# Tuning an antibody Fv against a RelE/ParE family toxin

The target is a RelE/ParE family toxin from a type II toxin-antitoxin system of Rhodobacterales. The binding site spans two helical stretches and a strand near the N-terminus.

Target sequence: MPHLRLTRAARTDLREIYAYTYVEWGEQQADSYLDGLEQAMDRVAKGSATIRPLQSKHPNMLKLKQGRHLIVLRETGDDQILVVRVLHERMDIDAHLGGQ

Starting antibody Fv: VH: EVQLVESGGGLVQPGGSLRLSCAASGFTFSKYDFNWVRQAPGKGLEWVSYIYRSDSIIYYADSVKGRFTISRDNAKNSLYLQMNSLRAEDTAVYYCARENPFDPDRRIFDVIYYWGQGTLVTVSS VL: DIVMTQSPLSLPVTPGEPASISCRSSQSLLDSDGYNYLDWYLQKPGQSPQLLIYLGSQRASGVPDRFSGSGSGTDFTLKISRVEAEDVGVYYCMQDYYDFTFGQGTRLEIK

A model of the two together, with the target as the first chain:
């Protein structure tokens, strides 16, 4: 089973998604939406998620779509997967990945 | 208000086991990540382990990997650290720590903000 | 493995004078979101640590404005514009890029 890790930026992304959803649609929707993202990450950790290559300037990036967001991933050594960012699907991915 | 109370520390022989608990109150436990941080007597802080709000994402410091297990029980508002194969260098005060409060109207940064009082683990032959 | 190096390790200061503590990381803490994931903590004698500065430069709630953080990438500085007796303790920088590493600590003392 791959071990899943989050960058601090990815954790911040998740909290901002929660906060935005909370303000726009209330606590129940924010809870439900974050649960969906977390279940997607759990499937990655268990090796049961459909992960696809991310076409970007950054090599070895992967993606998983959940709702309106892309969970951006990178495989690292020792059977670990790093969640690099959680970005809205309409965002410019390369601009938000910076100098990864 | 937010309270984190560690317990379960004590004296144990090398190779022994000990289970630490952190009882939480004053907030919705299941919404937060947690850390264990330790401090050997007269020494600096050393991060030990992290657990995400869902318990599927867990990290350990290399010094404890394979010997320590972090867990959470959201129904009991409790965080745990199972420590096996204890060594003299594991002697420390162990703190549980939680991130800052959620605020939907502000930019939110996931930083360690609340700390318990610590519980002492002494590993001596 | 990110290594955090603080200097000085011991800092005697006369009350009312400024103090400066340096923290260097073995790799950049500037992440893809444009933020520096470097925090500063103070542990006063006999107390648990308390957050002072996060993201390199942001003061935590309730922290006096005599504390300031600066720097980016690998080099960070904590400054106290005028040291007070209550500022005695050990100061730690910490990276939290995706796991956590503390510096060795800087002991600030009144001389």
């Amino acid at each position: 089973m791959p071990h899943l890790r989050l960058t601090r930026a990815a954790r911040t992304d998740l909290r901002e998604i929660y906060a935005y959803t909370y303000v726009e649609w209330g606590e129940q929707q924010a809870d439900s939406y974050l649960d969906g993202l977390e279940q997607a990450m759990d499937r990655v950790a268990k090796g049961s998620a459909t992960i696809r290559p991310l076409q970007s300037k950054h090599p070895n990036m992967l993606k998983l779509k959940q709702g309106r967001h892309l969970i951006v991933l990178r495989e690292t050594g020792d059977d670990q997967i790093l969640v690099v960012r959680v970005l809205h699907e309409r965002m410019d991915i390369d601009a938000h990945l910076g100098g990864q | 208000e937010v309270q984190l109370v560690e317990s379960g520390g004590g004296l144990v022989q090398p190779g022994g086991s000990l289970r630490l608990s952190c009882a939480a109150s004053g907030f919705t436990f299941s919404k937060y990540d947690f850390n264990w941080v330790r401090q050997a007597p007269g020494k600096g802080l050393e991060w030990v382990s992290y657990i995400y709000r869902s318990d599927s994402i867990i990290y350990y410091a290399d010094s404890v990997k394979g010997r320590f297990t972090i867990s959470r029980d959201n129904a009991k508002n409790s965080l745990y650290l199972q420590m096996n194969s204890l060594r003299a260098e594991d002697t420390a005060v162990y703190y549980c720590a939680r991130e800052n409060p959620f605020d939907p109207d502000r930019r939110i940064f996931d930083v360690i903000y609340y700390w318990g009082q610590g519980t002492l683990v002494t590993v001596s032959s | 493995d990110i290594v955090m190096t603080q200097s000085p390790l011991s800092l005697p200061v006369t009350p009312g004078e400024p103090a400066s503590i340096s923290c260097r990381s073995s790799q950049s803490l500037l992440d893809s979101d444009g933020y520096n994931y470097l925090d500063w903590y103070l542990q006063k004698p006999g107390q648990s640590p308390q957050l002072l500065i996060y993201l390199g430069s942001q003061r935590a709630s309730g922290v006096p404005d005599r504390f300031s953080g600066s720097g980016s990438g690998t080099d960070f500085t904590l400054k106290i514009s005028r040291v007070e007796a209550e500022d005695v303790g050990v100061y730690y920088c910490m990276q939290d890029y995706y796991d956590f590493t503390f510096g060795q600590g800087t002991r600030l003392e009144i001389k």

All structures and binding effects here are computed, and none is measured. Binder residues carry the label VH or VL and are numbered sequentially along each chain, not by an antibody scheme. Unlabelled residues belong to the target. Each variant is made from, and compared with, the baseline: the best design so far.

## 1. VH Arg53

VH arginine 53 changes to threonine. This CDR-H2 arginine packs against Leu34 and Glu38 and forms salt bridges with Asp35 and Glu38. Does the variant bind more tightly or more loosely than the baseline?

Prediction: More loosely. VH Thr53 makes no lasting contact, and VH Lys31 loses Tyr18 and Asp31. Threonine is probably too short to reach this helix.

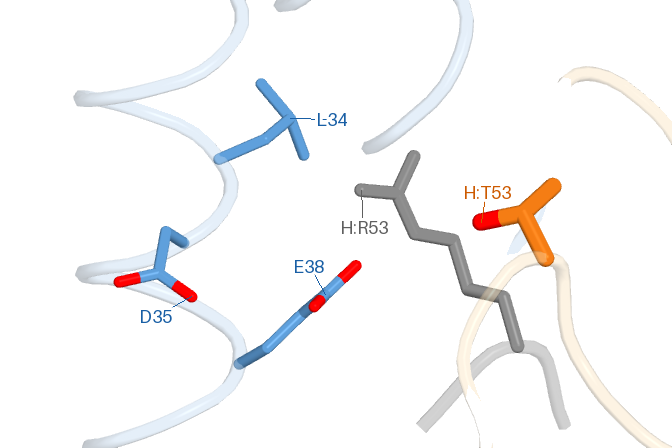
VH arginine 53 to threonine beside Leu34, Asp35 and Glu38, with the old side chain gray, the new one orange and target residues blue. In every panel, a dashed line is a polar contact in that particular model; the text goes by what most predictions agree on, which may be fewer bonds.

## 2. VH Asn100 and VL Asp99

VH asparagine 100, which grazes Arg15 from CDR-H3, changes to glutamate. VL aspartate 99, salt-bridged to Arg5 from CDR-L3, also changes to glutamate. What happens to recognition?

Prediction: Recognition suffers. VL Glu99 keeps the bridge and adds packing on Arg5, while VH Glu100 finds no partner. Nearby, VH Phe102 loses Tyr18. Neither change can be singled out.

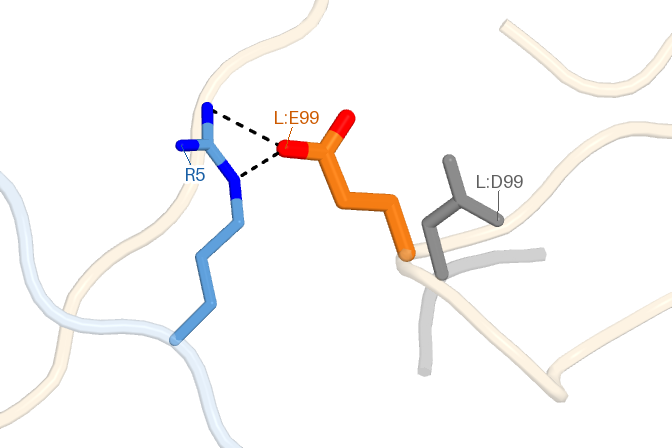
VL aspartate 99 to glutamate, with Arg5.

## 3. VH Arg53

VH arginine 53 changes to tyrosine, at the position that bridges to Asp35 and Glu38. Does this leave binding intact?

Prediction: Yes, essentially untouched, and the baseline stays. The ring only brushes Tyr18, Leu34 and Glu38, but VH Ser54 gains a hydrogen bond to Glu38 and VH Tyr50 gains one to Arg11. Given the threonine result, size may matter more here than charge.

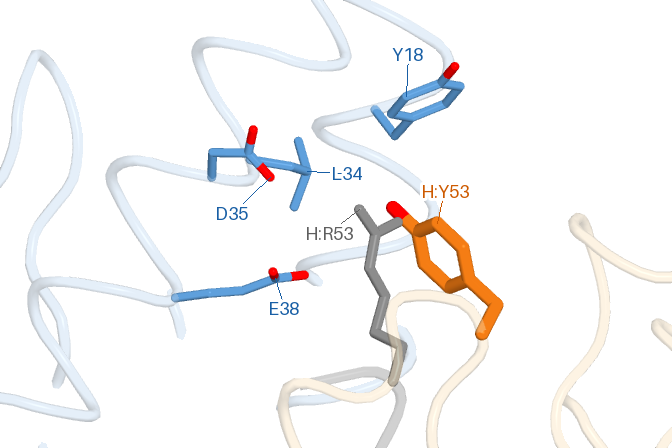
VH arginine 53 to tyrosine, with Tyr18, Leu34, Asp35 and Glu38.

## 4. VH Tyr59 and VL Tyr98

VH tyrosine 59 changes to alanine and VL tyrosine 98 to phenylalanine. The first, in CDR-H2, packs on Arg5 and hydrogen-bonds to the Leu6 backbone. The second, in CDR-L3, lies against Arg5 and Thr7. Is binding tighter or looser?

Prediction: Far looser. The complex cannot be modelled reliably, so no new contacts can be read. Disturbing two residues on the same target strand may be too much.

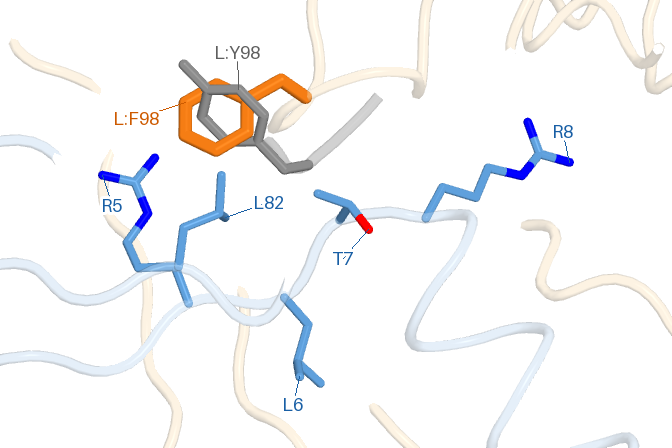
VL tyrosine 98 to phenylalanine, with Arg5, Leu6, Thr7, Arg8 and Leu82.

## 5. VH Tyr59 and VH Arg107

VH tyrosine 59, the partner of Arg5 and Leu6, changes to phenylalanine. VH arginine 107, which packs and pairs with Glu16 from CDR-H3, changes to histidine. How does recognition respond?

Prediction: It weakens. VH Phe59 still packs on Arg5 but has no hydroxyl for the Leu6 backbone. VH His107, shorter and mostly neutral, loses Glu16. Either loss could contribute.

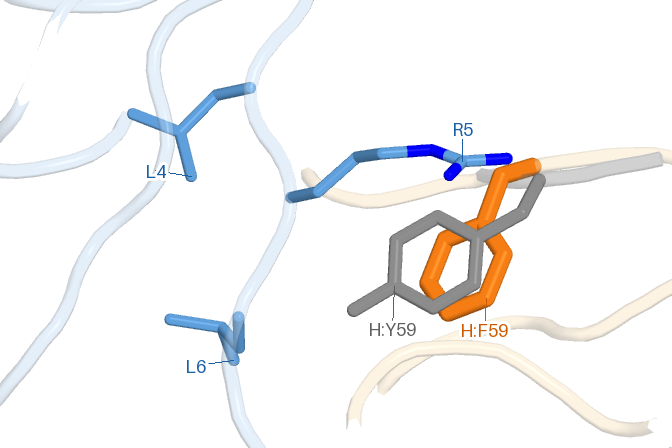
VH tyrosine 59 to phenylalanine, with Leu4, Arg5 and Leu6.

## 6. VH Tyr50 and VH Tyr59

VH tyrosine 50, in light contact with Arg11, changes to serine. VH tyrosine 59, on Arg5 and Leu6, again changes to phenylalanine. Is binding preserved?

Prediction: No, it is severely impaired. VH Phe59 packs along Leu4, Arg5 and Leu6, but VH Ser50 holds nothing. VH Ile57 loses both leucines, and VH Asp33 ends up near the like-charged Glu38. The VH Tyr50 ring may support its neighbours, though it is not tested alone.

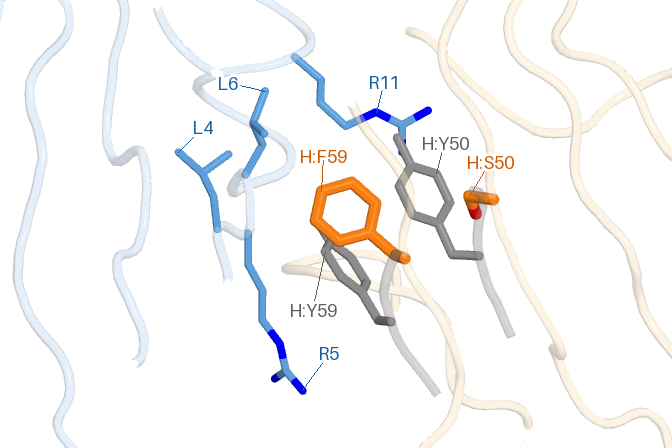
VH tyrosine 50 to serine and tyrosine 59 to phenylalanine, with Leu4, Arg5, Leu6 and Arg11.

## 7. VH Arg53 and VH Ile57

VH arginine 53 changes to valine, as does VH isoleucine 57. The arginine engages Leu34, Asp35 and Glu38, while the isoleucine rests on Leu4 and Leu6. Does the variant hold more tightly or more loosely?

Prediction: Much more loosely. VH Val53 makes no steady contact, VH Val57 keeps only Leu6, and VH Phe102 loses Tyr18 and Ala19. Shortening both side chains probably loosens CDR-H2 against helix and strand together.

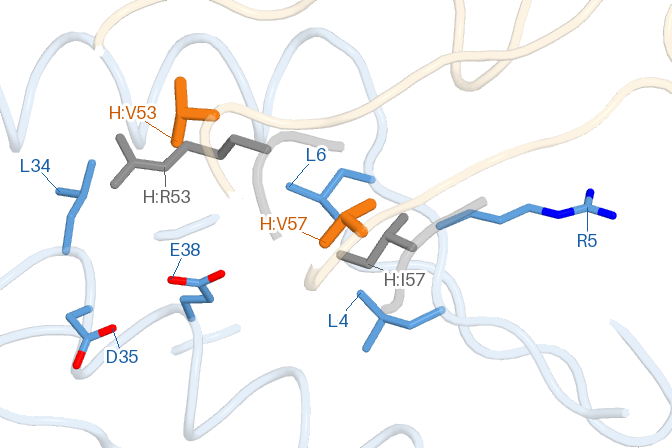
VH arginine 53 and isoleucine 57 to valine, with Leu4, Arg5, Leu6, Leu34, Asp35 and Glu38.

## 8. VH Pro101 and VL Tyr98

VH proline 101, which skims Arg15 from CDR-H3, changes to methionine. VL tyrosine 98, against Arg5 and Thr7, changes to proline. What is the effect on recognition?

Prediction: It suffers badly, and no dependable binding geometry emerges. Proline restricts the backbone, so removing one and adding another could reshape either loop.

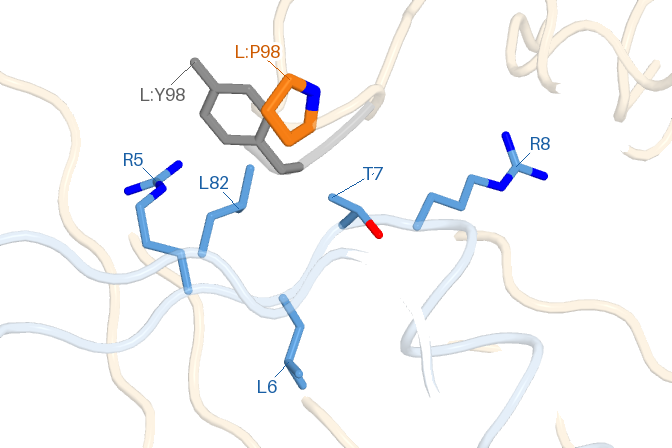
VL tyrosine 98 to proline, with Arg5, Leu6, Thr7, Arg8 and Leu82.

## 9. VH Tyr59

VH tyrosine 59 changes to glycine, removing the side chain that meets Arg5 and the Leu6 backbone. Does binding stay intact?

Prediction: No, it is impaired. VH Gly59 hardly reaches Arg5, and new contacts from VH Ile57 to Arg5 and VH Ser56 to Asp42 do not compensate. This single change suggests that the strand needs a substantial side chain against it.

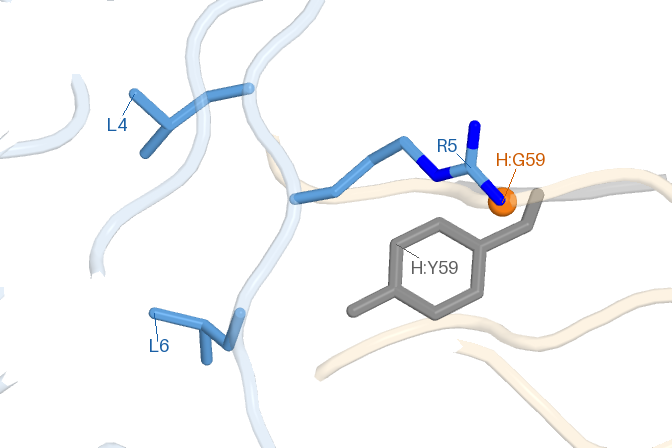
VH tyrosine 59 to glycine, with Leu4, Arg5 and Leu6.

## 10. VL Tyr97

VL tyrosine 97 changes to histidine. This CDR-L3 residue makes a backbone-to-backbone hydrogen bond with Arg8. Is the variant tighter or looser?

Prediction: Neither; it binds about as well, and the baseline stays. VL His97 makes the same bond, which does not involve the side chain and probably explains the tolerance.

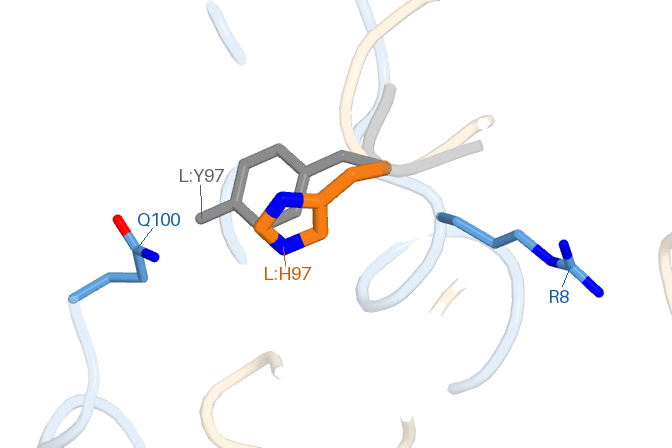
VL tyrosine 97 to histidine, with Arg8 and Gln100.

## 11. VH Ser54 and VL Phe100

VH serine 54, with no regular contact from CDR-H2, changes to arginine. VL phenylalanine 100, which grazes Arg11 from CDR-L3, changes to tyrosine. How is recognition affected?

Prediction: It improves, and this becomes the baseline. VH Arg54 bridges to Asp31, Asp35 and Glu38, while VL Tyr100 hydrogen-bonds to Arg8 and Arg11. VH Lys31 loses Tyr18 and Asp31. A long cation suits the acidic helix and a hydroxyl suits the arginines, so either change may help.

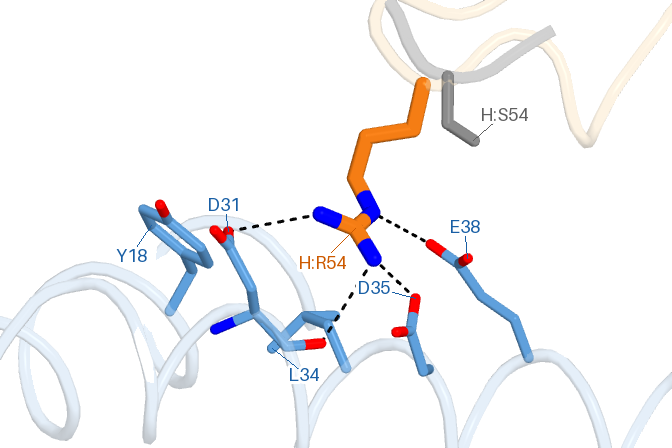
VH serine 54 to arginine, with the old binder laid onto the new pose, beside Tyr18, Asp31, Leu34, Asp35 and Glu38.

## 12. VH Phe109 and VL Asp96

VH phenylalanine 109, now just brushing Thr12 from CDR-H3, changes to tyrosine. VL aspartate 96, which holds Arg8 from CDR-L3 by packing, a salt bridge and a backbone hydrogen bond, changes to serine. Is binding maintained?

Prediction: No, it weakens. Both new residues make only glancing contact with Arg8. The lost charge pair is a plausible cause, though the changes are not separated.

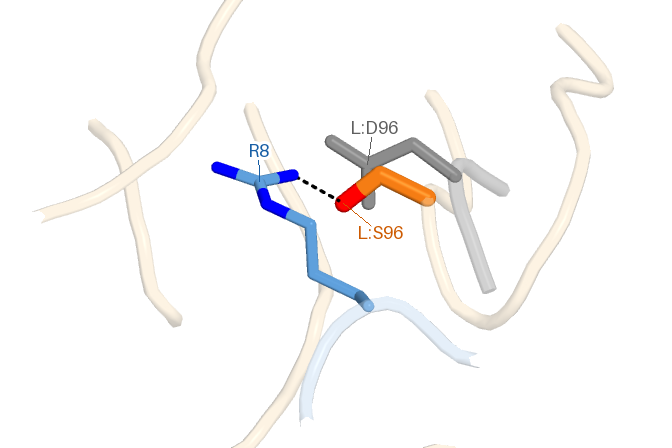
VL aspartate 96 to serine, with Arg8.

## 13. VH Tyr59 and VH Pro101

VH tyrosine 59, on Arg5 and the Leu6 backbone, changes to tryptophan. VH proline 101, at the edge of Arg15, changes to valine. Does binding tighten or loosen?

Prediction: Neither, and the baseline stays. VH Trp59 lacks the hydrogen bond but packs on Arg5, Leu6 and Arg11, while VH Val101 still only skims Arg15. Broader packing may offset the missing bond.

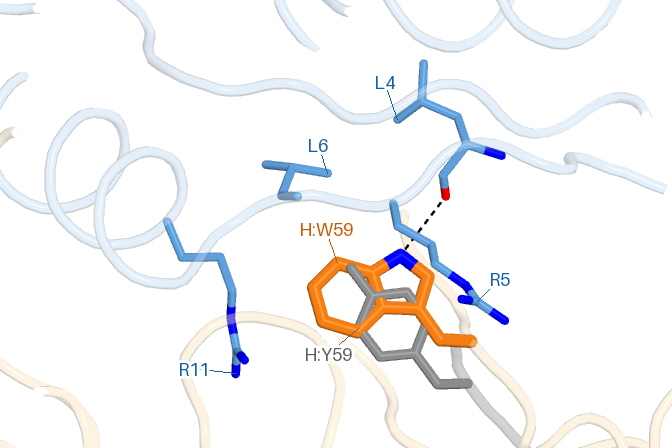
VH tyrosine 59 to tryptophan, with Leu4, Arg5, Leu6 and Arg11.

## 14. VL Ser32 and VL Asp96

VL serine 32, against Leu97 from CDR-L1, changes to phenylalanine. VL aspartate 96, the partner of Arg8, changes to glutamate. What does this do to recognition?

Prediction: It looks essentially the same, so neither change is kept. VL Phe32 packs on His58, Met61, Val84 and Leu97, and VL Glu96 retains only the salt bridge. VL Asp31 loses Ala9. Gains and losses may cancel.

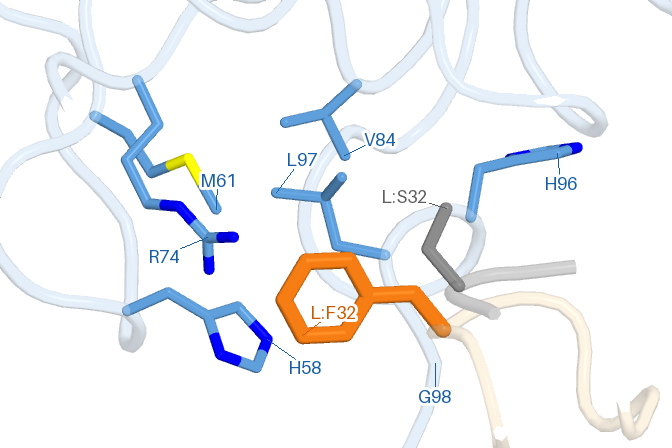
VL serine 32 to phenylalanine, with His58, Met61, Arg74, Val84, His96, Leu97 and Gly98.

## 15. VH Asp33 and VL Tyr98

VH aspartate 33, without a steady partner in CDR-H1, changes to glutamate. VL tyrosine 98, now packed on Arg5 and Leu82, changes to aspartate. Do these changes leave binding intact?

Prediction: Yes, and they improve it, giving a new baseline. VH Glu33 bridges to Arg11 and VL Asp98 to Arg5. VH Arg54 trades Asp31 for Asp42, and VH Lys31 regains Asp31. Better charge matching probably helps, with the credit undivided.

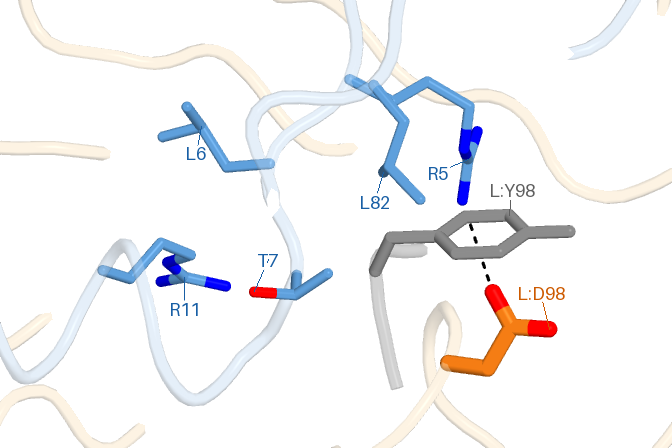
VL tyrosine 98 to aspartate, with Arg5, Leu6, Thr7, Arg11 and Leu82.

## 16. VH Asp103

VH aspartate 103 changes to tyrosine. This CDR-H3 residue has no sustained target contact. Does the variant bind more tightly or more loosely?

Prediction: More tightly, and it becomes the baseline. VH Tyr103 has no steady contact either, so direct contacts do not explain the gain. Elsewhere, hydrogen bonds form from VH Lys31 to Arg15 and Tyr18 and from VH Ile108 to Thr12, while others are lost. The loop may settle differently.

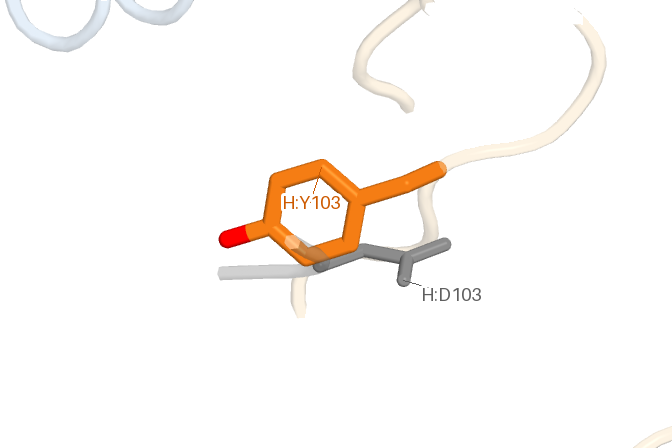
VH aspartate 103 to tyrosine, with the old binder laid onto the new pose and no target residue close enough to draw.

## 17. VL Asp99 and VL Tyr100

VL aspartate 99, salt-bridged to Arg5, changes to phenylalanine. VL tyrosine 100, hydrogen-bonded to Arg11, changes to tryptophan. How does recognition fare?

Prediction: It suffers greatly. The binder shifts position, VL Phe99 merely grazes Arg5, and VL Trp100 loses Arg11. These bulky rings probably cannot replace the polar groups that hold the arginines.

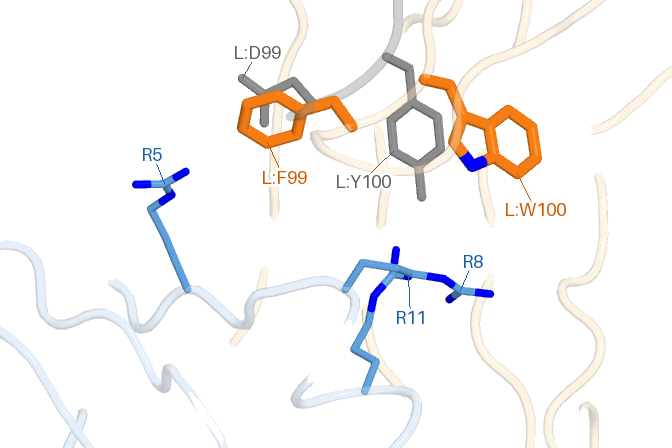
VL aspartate 99 to phenylalanine and tyrosine 100 to tryptophan, with Arg5, Arg8 and Arg11.

## The resulting design

Variant 16 is the best overall, with a confidently modelled interface and far better predicted binding than the start. It carries VH Glu33, VH Arg54, VH Tyr103, VL Asp98 and VL Tyr100.

Final sequence: VH: EVQLVESGGGLVQPGGSLRLSCAASGFTFSKYEFNWVRQAPGKGLEWVSYIYRRDSIIYYADSVKGRFTISRDNAKNSLYLQMNSLRAEDTAVYYCARENPFYPDRRIFDVIYYWGQGTLVTVSS VL: DIVMTQSPLSLPVTPGEPASISCRSSQSLLDSDGYNYLDWYLQKPGQSPQLLIYLGSQRASGVPDRFSGSGSGTDFTLKISRVEAEDVGVYYCMQDYDDYTFGQGTRLEIK

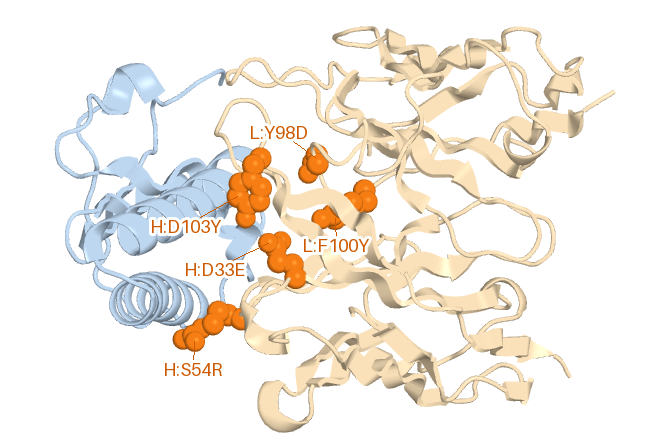
The whole final complex, with the target pale blue, the binder pale orange and side chains that differ from the start as orange spheres.

## What this target wants

The predictions favor matching two oppositely charged patches. Arg5, Arg11 and Arg15 take acids at VL 98, VL 99, VH 33 and VH 110, with a tyrosine hydroxyl at VL 100. An acid at VL 96 also appears worth keeping, although its bridge to Arg8 is not among the final contacts. The acidic patch of Glu27, Asp31, Asp35, Glu38 and Asp42 takes long cations at VH 31, VH 53 and VH 54, though tyrosine is tolerated at VH 53. VH Arg107 pairs with Glu16.

Around Leu4, Arg5, Leu6 and Arg11, the predictions favor bulk: VH Tyr50, VH Tyr52, VH Ile57 and tyrosine or tryptophan at VH 59. They also favor VH Tyr103, apparently through an indirect effect.

They disfavor small residues at VH 53 and VH 59. Judging only from paired changes, they also warn against shrinking VH 50 or VH 57, putting proline at VL 98, and replacing the polar groups at VL 99 and VL 100 with large hydrophobic rings.